# A nanobody on an *Intrasporangium* anti-sigma-factor antagonist, read mutation by mutation

The target is an anti-sigma-factor antagonist from *Intrasporangium*, possibly one domain of a longer protein: MEDVNESGLVHVTLDERSLPHDLLLLRASTAECLTRGRGSVVVDISSLRRLSSETIAALLWTRRKCSGLGIGFTIVGARAAAAQSLSRCGMAEQLTVGGG

The binder is a nanobody, and this was its starting sequence: EVQLLESGGGLVQAGDSLRLSCAASGRTFGIVAMGWFRQAPGKEREFVAAINLSDGFTYYADSVKGRFTISRDNAKNTVYLQMNSLKPEDTAIYYCAAVRLTRTSSGTISSKYTYWGQGTQVTVSS

Backbone model:
Amino acid sequence: MEDVNESGLVHVTLDERSLPHDLLLLRASTAECLTRGRGSVVVDISSLRRLSSETIAALLWTRRKCSGLGIGFTIVGARAAAAQSLSRCGMAEQLTVGGG
Amino acid sequence: EVQLLESGGGLVQAGDSLRLSCAASGRTFGIVAMGWFRQAPGKEREFVAAINLSDGFTYYADSVKGRFTISRDNAKNTVYLQMNSLKPEDTAIYYCAAVRLTRTSSGTISSKYTYWGQGTQVTVSS
């Protein structure tokens, strides 16, 4: 009923050992923000040494959906290889500078 | 509270197919995803497959891609796992799981609540 008026921060941590489950949570949680039309999404990838194709695709999907509704999207904790992968696919703007 | 009822397990031969079902009942509002995990004797429980209930998107463990298909009943909180080309390595207790997202007073979304079924045995003989 009053979901539109509630602030929402989605925080999802991606872990290599549970990655398919974590990606499902990211998608479900992002959909909640999209339904509300406001909020922000933060994805912590600090546990990932490298990004799989599936992970990159999920992050690109998240960016596209959040961008369309003005919902913030930030990726935190990227290690060097992951940050390079994200920069190559055009997501440098979503990375926190300096490992925040 | 949510109850998850699994069915469809059994003993089959390598190469056979089985279809598992999981029905969610009770307080099902707010369930955003359902899926399957499995546990073989002496091993940790591992993810198998899951489906997002809002848009039908599916996720699979690498070991089952191409052989298993997760789907849902459009009108119900019920999911199915079609298991084709079964191997002895697929022998395990298969658990249905459901994920509910919970908002805190600050508006932060949490995935702390995961509901589990009792499990159904799948045994694949060579």

Both chains are numbered sequentially as shown, so the nanobody positions don't follow an antibody numbering scheme. The structures and binding effects below are plausible, but all of them were computed and none was measured.

## The site on the target

The site is centered on a helical stretch of the target running from Pro20 to Arg36. It offers a greasy patch (Leu23, Leu24, Leu25, Ala28) with charged residues set around it: Arg27, Glu32 and Arg36. Beside it lie a strand carrying Leu9 and Val10 and a loop with Asn5, Ser7 and Gly8. Glu54 and Trp61 sit on other helices. The starting nanobody had no reliably predicted pose here, so its own contacts can't be described.

## CDR2 over the helix

The first variant carried p.Asn52Val, in CDR2. With no trustworthy pose to start from, the contacts of the old Asn52 were unknown. The variant ranked better and became the working design. Val52 now lay against the target's Arg27 and Ala28. A likely reason is that a small greasy side chain suits Ala28 and the carbon chain of Arg27 better than a polar amide does.

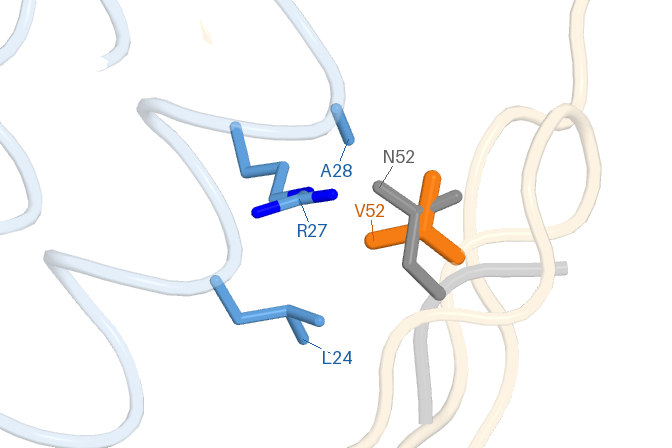
The p.Asn52Val mutation near target residues Leu24, Arg27 and Ala28, with the old side chain in gray, the new one in orange and the target in blue. Only one of the repeated predictions is pictured each time, with dashes for its possible hydrogen bonds; the text goes by what most predictions agree on, which may be fewer bonds.

Next came p.Phe57His, also in CDR2, where Phe57 had rested on the target's Arg27. This mutation was predicted to be helpful and was carried forward. His57 still rested on Arg27. Elsewhere, the binder's Gly107 gained a backbone-to-backbone hydrogen bond with the target's Leu9, and Ser111 settled against Leu25. Histidine is smaller and more polar than phenylalanine, which may suit an exposed arginine, but the contact at position 57 itself hardly explains the gain.

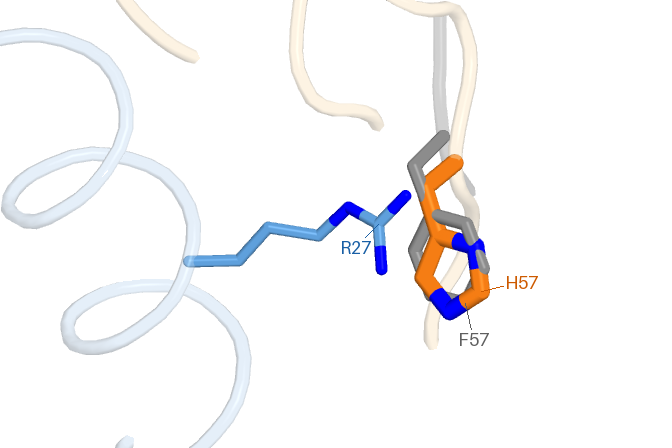
The p.Phe57His mutation beside target residue Arg27.

p.Asp55Trp/p.Tyr59Pro changed two more CDR2 residues. Asp55 had formed a salt bridge with the target's Arg27. Tyr59 had lain across Pro20, Leu23, Leu24 and Arg27, with its side chain hydrogen-bonded to the backbone of Leu23. Predicted affinity was far lower, and the working design stayed as it was. The variant had no dependable pose, so its new contacts are unknown. The pair removed both a negative charge facing an arginine and a broad aromatic contact. Either loss could be to blame, and this variant can't separate them.

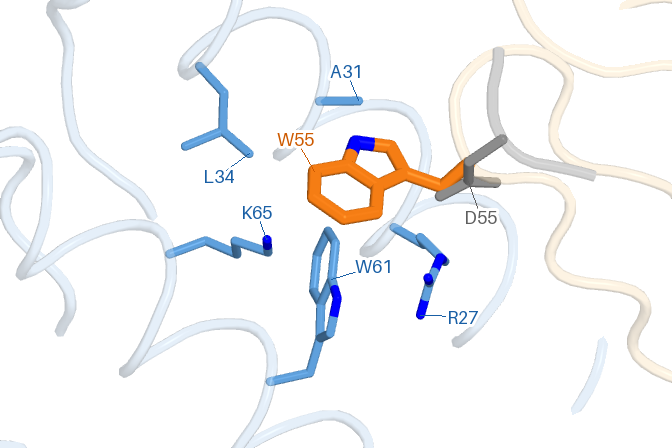
The p.Asp55Trp mutation, with the variant laid onto the earlier design's pose, near target residues Arg27, Ala31, Leu34, Trp61 and Lys65.

p.Ser54Gly/p.Gly107Val paired a CDR2 change with one in CDR3. Ser54 had only skimmed the target's Ala31, while Gly107 held the backbone hydrogen bond with Leu9. The variant came out far behind in the prediction and was dropped, again without a credible pose. The bulkier valine may have disturbed the close backbone pairing at 107, though the glycine at 54 was never tested apart from it.

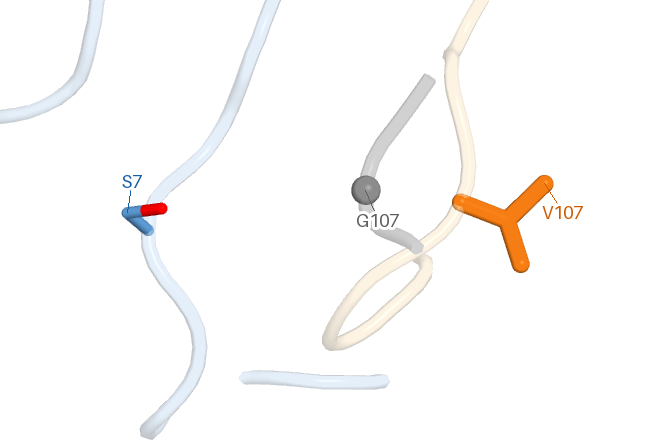
The p.Gly107Val mutation, with the variant laid onto the earlier design's pose, near target residue Ser7.

## CDR3 and its neighbors

p.Val99Thr/p.Tyr113Thr altered both ends of CDR3. Val99 had sat against the target's Leu25, and Tyr113 had no settled contact with the target. The variant ranked better and became the working design, even though Thr99 now only grazed Leu25 and Thr113 still had no steady partner. The whole pose shifted. The binder's Lys112 moved onto Leu25, while the Gly107 hydrogen bond with Leu9 and the Ser111 contact with Leu25 disappeared. These contacts don't account for the improvement, and the two mutations can't be told apart.

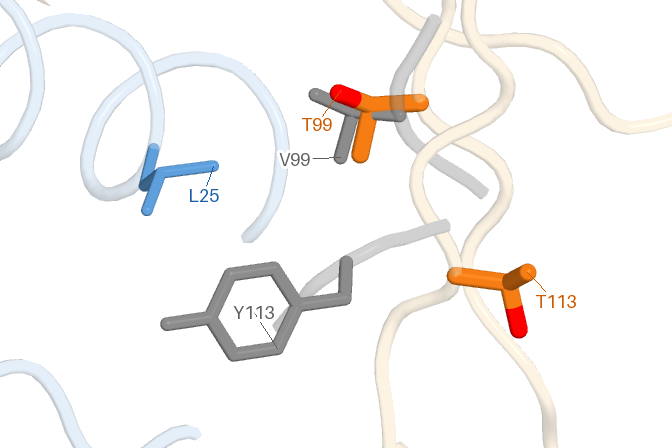
The p.Val99Thr and p.Tyr113Thr mutations near target residue Leu25.

With p.Ala50Val/p.Ser106Arg, the CDR2 residue Ala50 had been resting on the target's Leu24, and Ser106 in CDR3 had no lasting contact. The pair was predicted to be severely harmful, and the working design was kept. No trustworthy pose came back. One possible reason is crowding, since valine is larger than alanine where the binder meets Leu24, but the new arginine could equally be at fault.

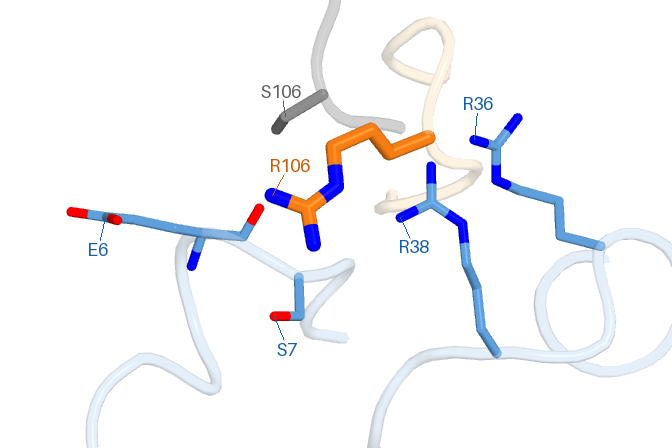
The p.Ser106Arg mutation, with the variant laid onto the earlier design's pose, near target residues Glu6, Ser7, Arg36 and Arg38.

p.Met34Leu/p.Thr108Asp/p.Ser111Val joined one CDR1 change to two in CDR3. Only Thr108 had a steady contact, against the target's Leu9. Met34 and Ser111 had none. Predicted affinity was higher, and all three mutations were carried forward. Asp108 lightly touched Val4, Ser7 and Gly8 of the target, Leu34 and Val111 still had no settled contact, and Tyr59 lost its hydrogen bond to the backbone of Leu23. Nothing in these contacts explains the gain, and no single mutation can claim it.

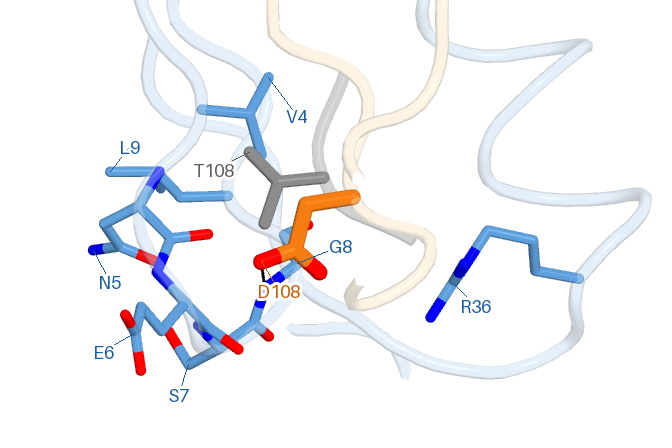
The p.Thr108Asp mutation near target residues Val4, Asn5, Glu6, Ser7, Gly8, Leu9 and Arg36.

## CDR1 and CDR2 alongside position 110

p.Val52Pro/p.Ser110Asn returned to position 52, where the valine lay on the target's Arg27 and Ala28. Ser110, in CDR3, had no steady contact. The variant ranked far worse and was not kept. Pro52 sat against Leu24 instead, and Asn110 brushed Leu9, Val10 and Ser29. Proline is rigid and may not let CDR2 keep its earlier fit, though the asparagine may have contributed.

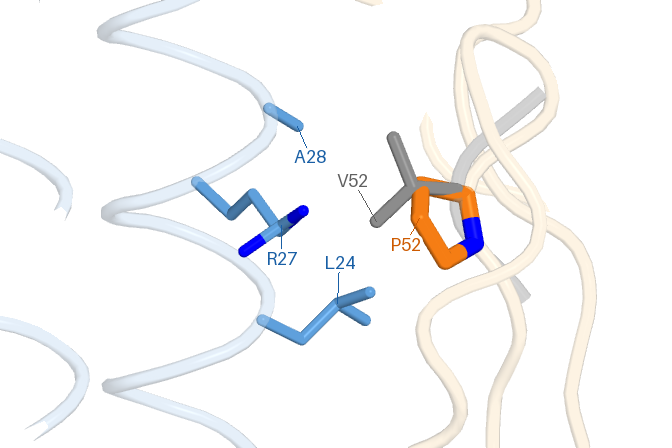
The p.Val52Pro mutation near target residues Leu24, Arg27 and Ala28.

In p.Val32Thr/p.Ser110Phe, the CDR1 residue Val32 had rested on the target's Ala28, while Ser110 still lacked a partner. This variant, too, fell far behind in the prediction, and the working design was unchanged. Thr32 only skimmed Ala28 and Glu32. Phe110 gained plenty: it lay against Gly8, Val10 and Arg36, and its backbone hydrogen-bonded with that of Leu9. However, the binder's Arg103 lost its salt bridge with the target's Glu32. The large ring may have won its own contacts at the expense of that charge pair.

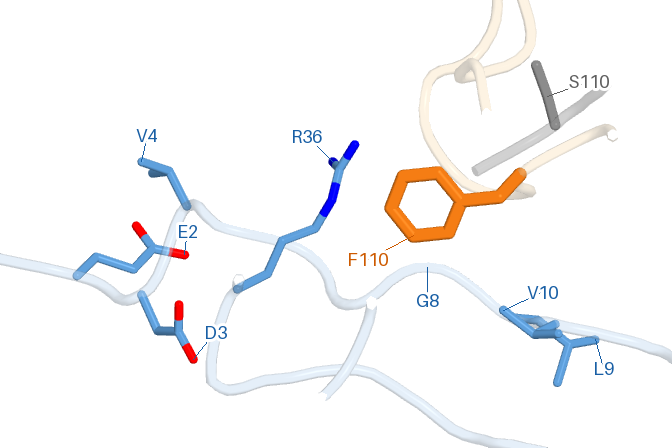
The p.Ser110Phe mutation near target residues Glu2, Asp3, Val4, Gly8, Leu9, Val10 and Arg36.

## The middle of CDR3, with Asp55

p.Thr99Ile/p.Ile109Val stayed within CDR3. Thr99 had grazed the target's Leu25, and Ile109 had lain against Val10 and Glu32. The pair was predicted to be harmless, with about the same ranking, and was not carried forward. Ile99 made a fuller contact with Leu25. Val109 gave up its side-chain contacts but formed a backbone hydrogen bond with Leu9. The added greasy contact at 99 may have offset the loss at 109.

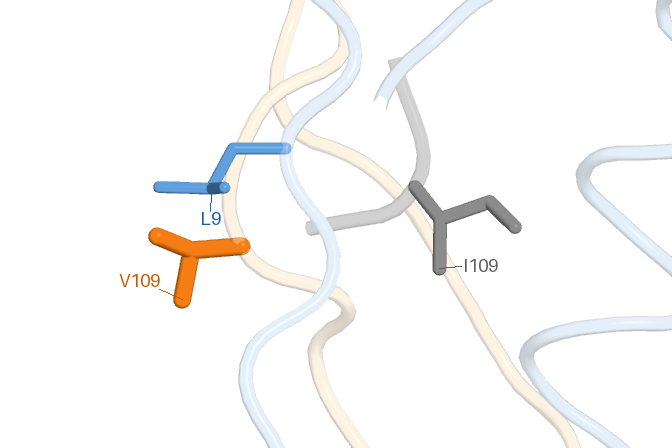
The p.Ile109Val mutation, with the old binder laid onto the new pose, near target residue Leu9.

p.Asp55Glu/p.Ile109Val changed Asp55, which held the salt bridge with the target's Arg27, together with Ile109 on Val10 and Glu32. It ranked worse, though not drastically, and was set aside. Glu55 kept the salt bridge and also lay along Arg27, while Val109 merely touched Leu9. Since the negative charge survived, its loss can't be the cause. The weaker contact at 109 may be part of it, but the longer acid is also a suspect.

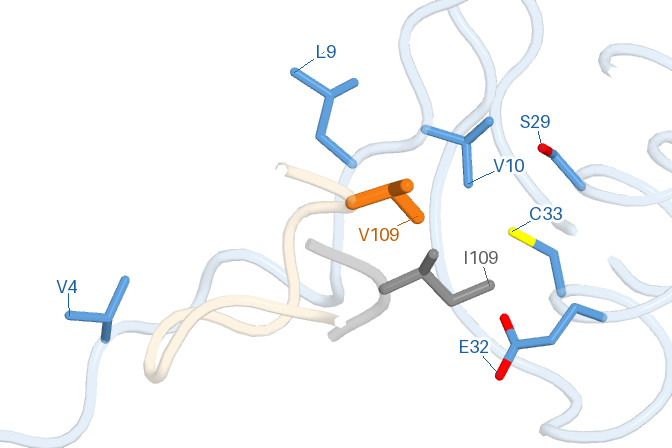
The p.Ile109Val mutation near target residues Val4, Leu9, Val10, Ser29, Glu32 and Cys33.

p.Arg103Tyr was a single mutation in CDR3. Arg103 had made a salt bridge with the target's Glu32, hydrogen-bonded to that residue's backbone and lain against both Glu32 and Arg36, although its positive charge sat close to that of Arg36. The prediction put the variant level with the working design, which was retained. Tyr103 still lay on Glu32 and Arg36. Losing the attraction to Glu32 may have been balanced by removing the repulsion from Arg36.

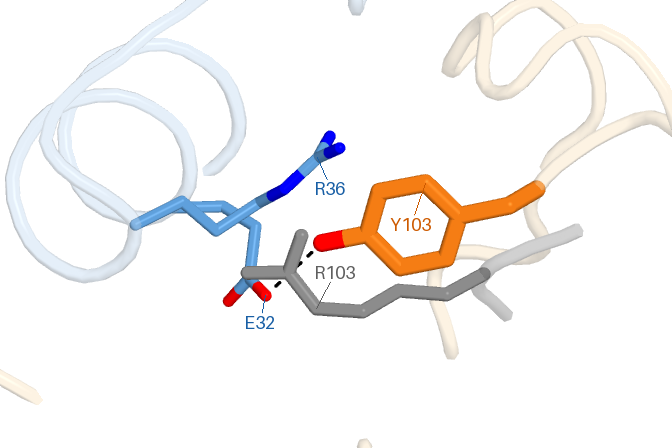
The p.Arg103Tyr mutation near target residues Glu32 and Arg36.

## The CDR2 core and the flanking loops

p.Tyr59Val/p.Ile109Phe changed Tyr59, which lay on the target's Leu23, Leu24 and Arg27, and Ile109, on Val10 and Glu32. Predicted affinity dropped sharply, and neither mutation was kept. Val59 touched Pro20 and Leu24, losing Leu23 and Arg27. Phe109 stayed on Val10 and gained a backbone hydrogen bond with Leu9. Val52 and Thr99 picked up contacts with Leu24 and Leu25, but Ala33 lost Leu24, and Arg103 lost its salt bridge with Glu32. Valine may simply be too small to replace the tyrosine, though the phenylalanine could share the blame.

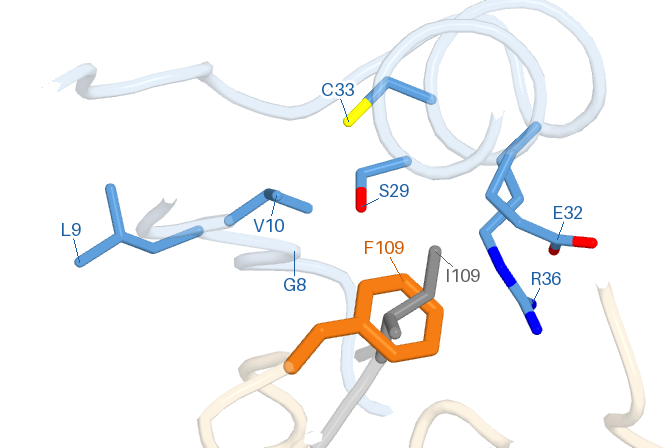
The p.Ile109Phe mutation near target residues Gly8, Leu9, Val10, Ser29, Glu32, Cys33 and Arg36.

p.Ala50Leu was made alone, at the CDR2 alanine resting on the target's Leu24. It was predicted to be very harmful, and the working design stood. No reliable pose was found. Here the effect belongs to position 50 itself, and the probable reason is size: a leucine may not fit where an alanine did.

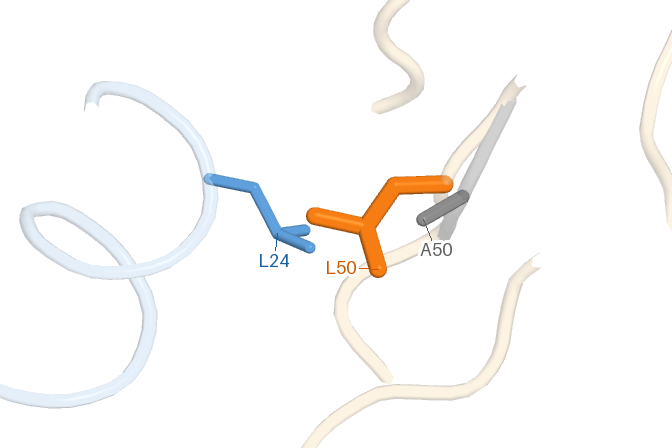
The p.Ala50Leu mutation, with the variant laid onto the earlier design's pose, near target residue Leu24.

p.Asp55Trp/p.Leu101Asn removed the acid facing the target's Arg27 and, in CDR3, a leucine lying against Ser29 and Glu32. The variant ranked far worse, was rejected and had no dependable pose. Swapping the charged partner of Arg27 for a neutral ring is a plausible cause, but the loss of the greasy Leu101 came with it.

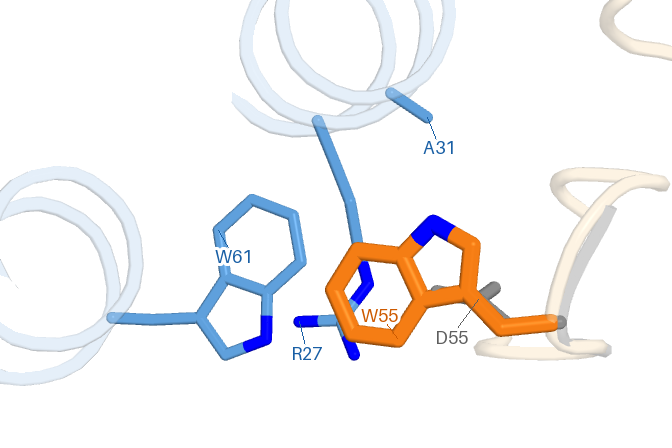
The p.Asp55Trp mutation, with the variant laid onto the earlier design's pose, near target residues Arg27, Ala31 and Trp61.

p.Val32Tyr/p.Tyr59Asp changed the CDR1 valine on the target's Ala28 and the CDR2 tyrosine on Leu23, Leu24 and Arg27. It came out far behind in the prediction, with no credible pose, and was not carried forward. A charged aspartate is a poor match for two leucines, while the bulky Tyr32 may have added to the trouble.

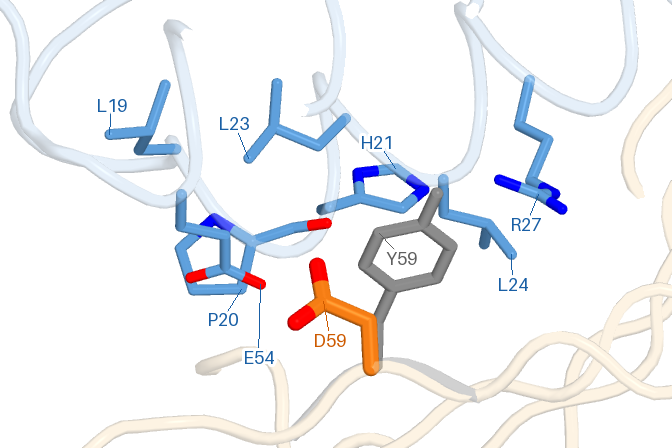
The p.Tyr59Asp mutation, with the variant laid onto the earlier design's pose, near target residues Leu19, Pro20, His21, Leu23, Leu24, Arg27 and Glu54.

## CDR3 facing Glu32 and Arg36

p.Arg103Gly/p.Asp108Gly stripped two CDR3 side chains: Arg103, with its contacts to the target's Glu32 and Arg36, and Asp108, which lightly touched Val4, Ser7 and Gly8. The ranking was about the same, so the working design was left alone. The pose shifted, Gly103 only brushed Asn5, and the backbone of Gly108 hydrogen-bonded to Ser7. That new bond and the shifted pose may have made up for the lost side chains.

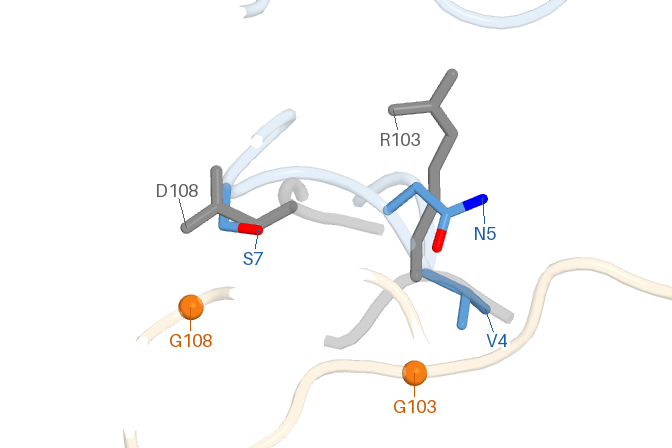
The p.Arg103Gly and p.Asp108Gly mutations, with the old binder laid onto the new pose, near target residues Val4, Asn5 and Ser7.

p.Thr99Ser/p.Arg103Tyr combined the CDR3 threonine that grazed the target's Leu25 with the arginine at Glu32 and Arg36. It ranked better and became the working design. Ser99 lightly touched Leu24 and Leu25. Tyr103 lay on Glu32 and Arg36 and hydrogen-bonded to Glu32. Ile109 gained Gly8, and Val111 gained Ala28 and Ser29, while Leu101 lost Ser29 and Lys112 lost Leu25. Because p.Arg103Tyr alone had changed little, the gain seems to depend on p.Thr99Ser, either by itself or in combination.

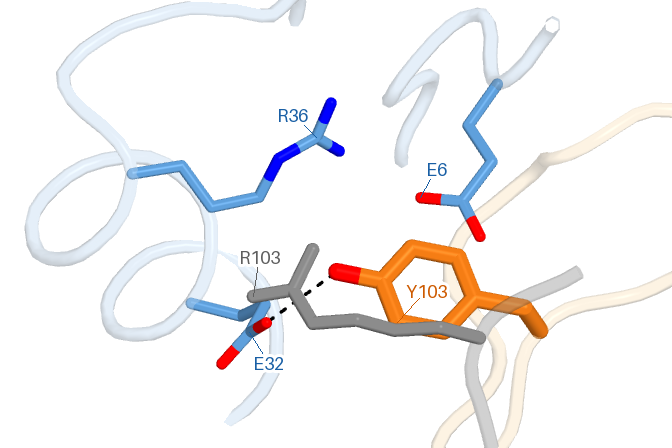
The p.Arg103Tyr mutation near target residues Glu6, Glu32 and Arg36.

That last variant was the best design overall. It ranked far better than the start and had a confidently predicted interface: EVQLLESGGGLVQAGDSLRLSCAASGRTFGIVALGWFRQAPGKEREFVAAIVLSDGHTYYADSVKGRFTISRDNAKNTVYLQMNSLKPEDTAIYYCAASRLTYTSSGDISVKTTYWGQGTQVTVSS

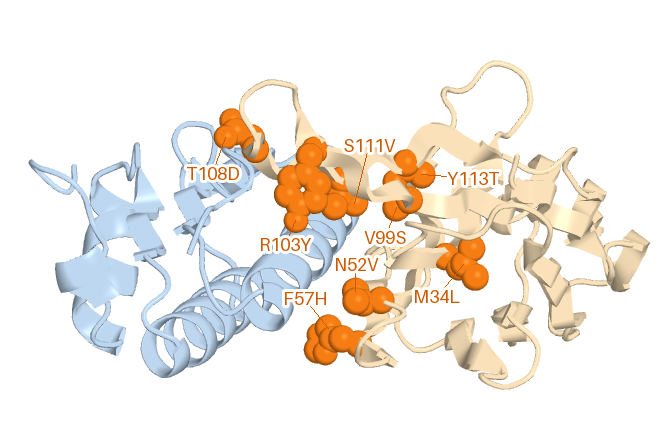
The whole final complex, with the target in pale blue, the binder in pale orange and the side chains that differ from the start shown as orange spheres.

## What this target wants from a binder

The predictions favor a CDR2 that combines a compact, greasy surface with one well-placed acid. Position 50 should stay small: alanine fitted against the target's Leu24, leucine alone was very harmful, and valine failed in a pair. Position 52 did well with valine, on Arg27. Position 55 favored aspartate, whose negative charge answers Arg27. Glutamate kept that bridge but ranked worse in a pair, and both variants with tryptophan failed. Histidine was preferred over phenylalanine at 57. Tyrosine at 59 covered Leu23, Leu24 and Arg27, and every variant that replaced it fell far behind, always with a second mutation present.

In CDR1, small greasy residues at 32 and 33 met Ala28 and Leu24. Threonine and tyrosine at 32 appeared only in failed pairs.

In CDR3, a greasy residue at 109 suited the groove between Gly8, Val10, Ser29 and Glu32, and valine at 111 covered Leu25, Ala28 and Ser29. Position 103 was tolerant, but tyrosine, which can both lie on Arg36 and hydrogen-bond to Glu32, was part of the best design. Glycine at 107 supported backbone pairing with the target's strand and nearby loop. Around these loops, framework residues Phe37 and Phe47 lay near His21, and Lys65 paired with Glu54.

The predictions advise against bulk at position 50, against losing the acid at 55 or the tyrosine at 59, and against judging a mutation by its new contacts alone. Phenylalanine at 110 gained several, yet its variant ranked far worse.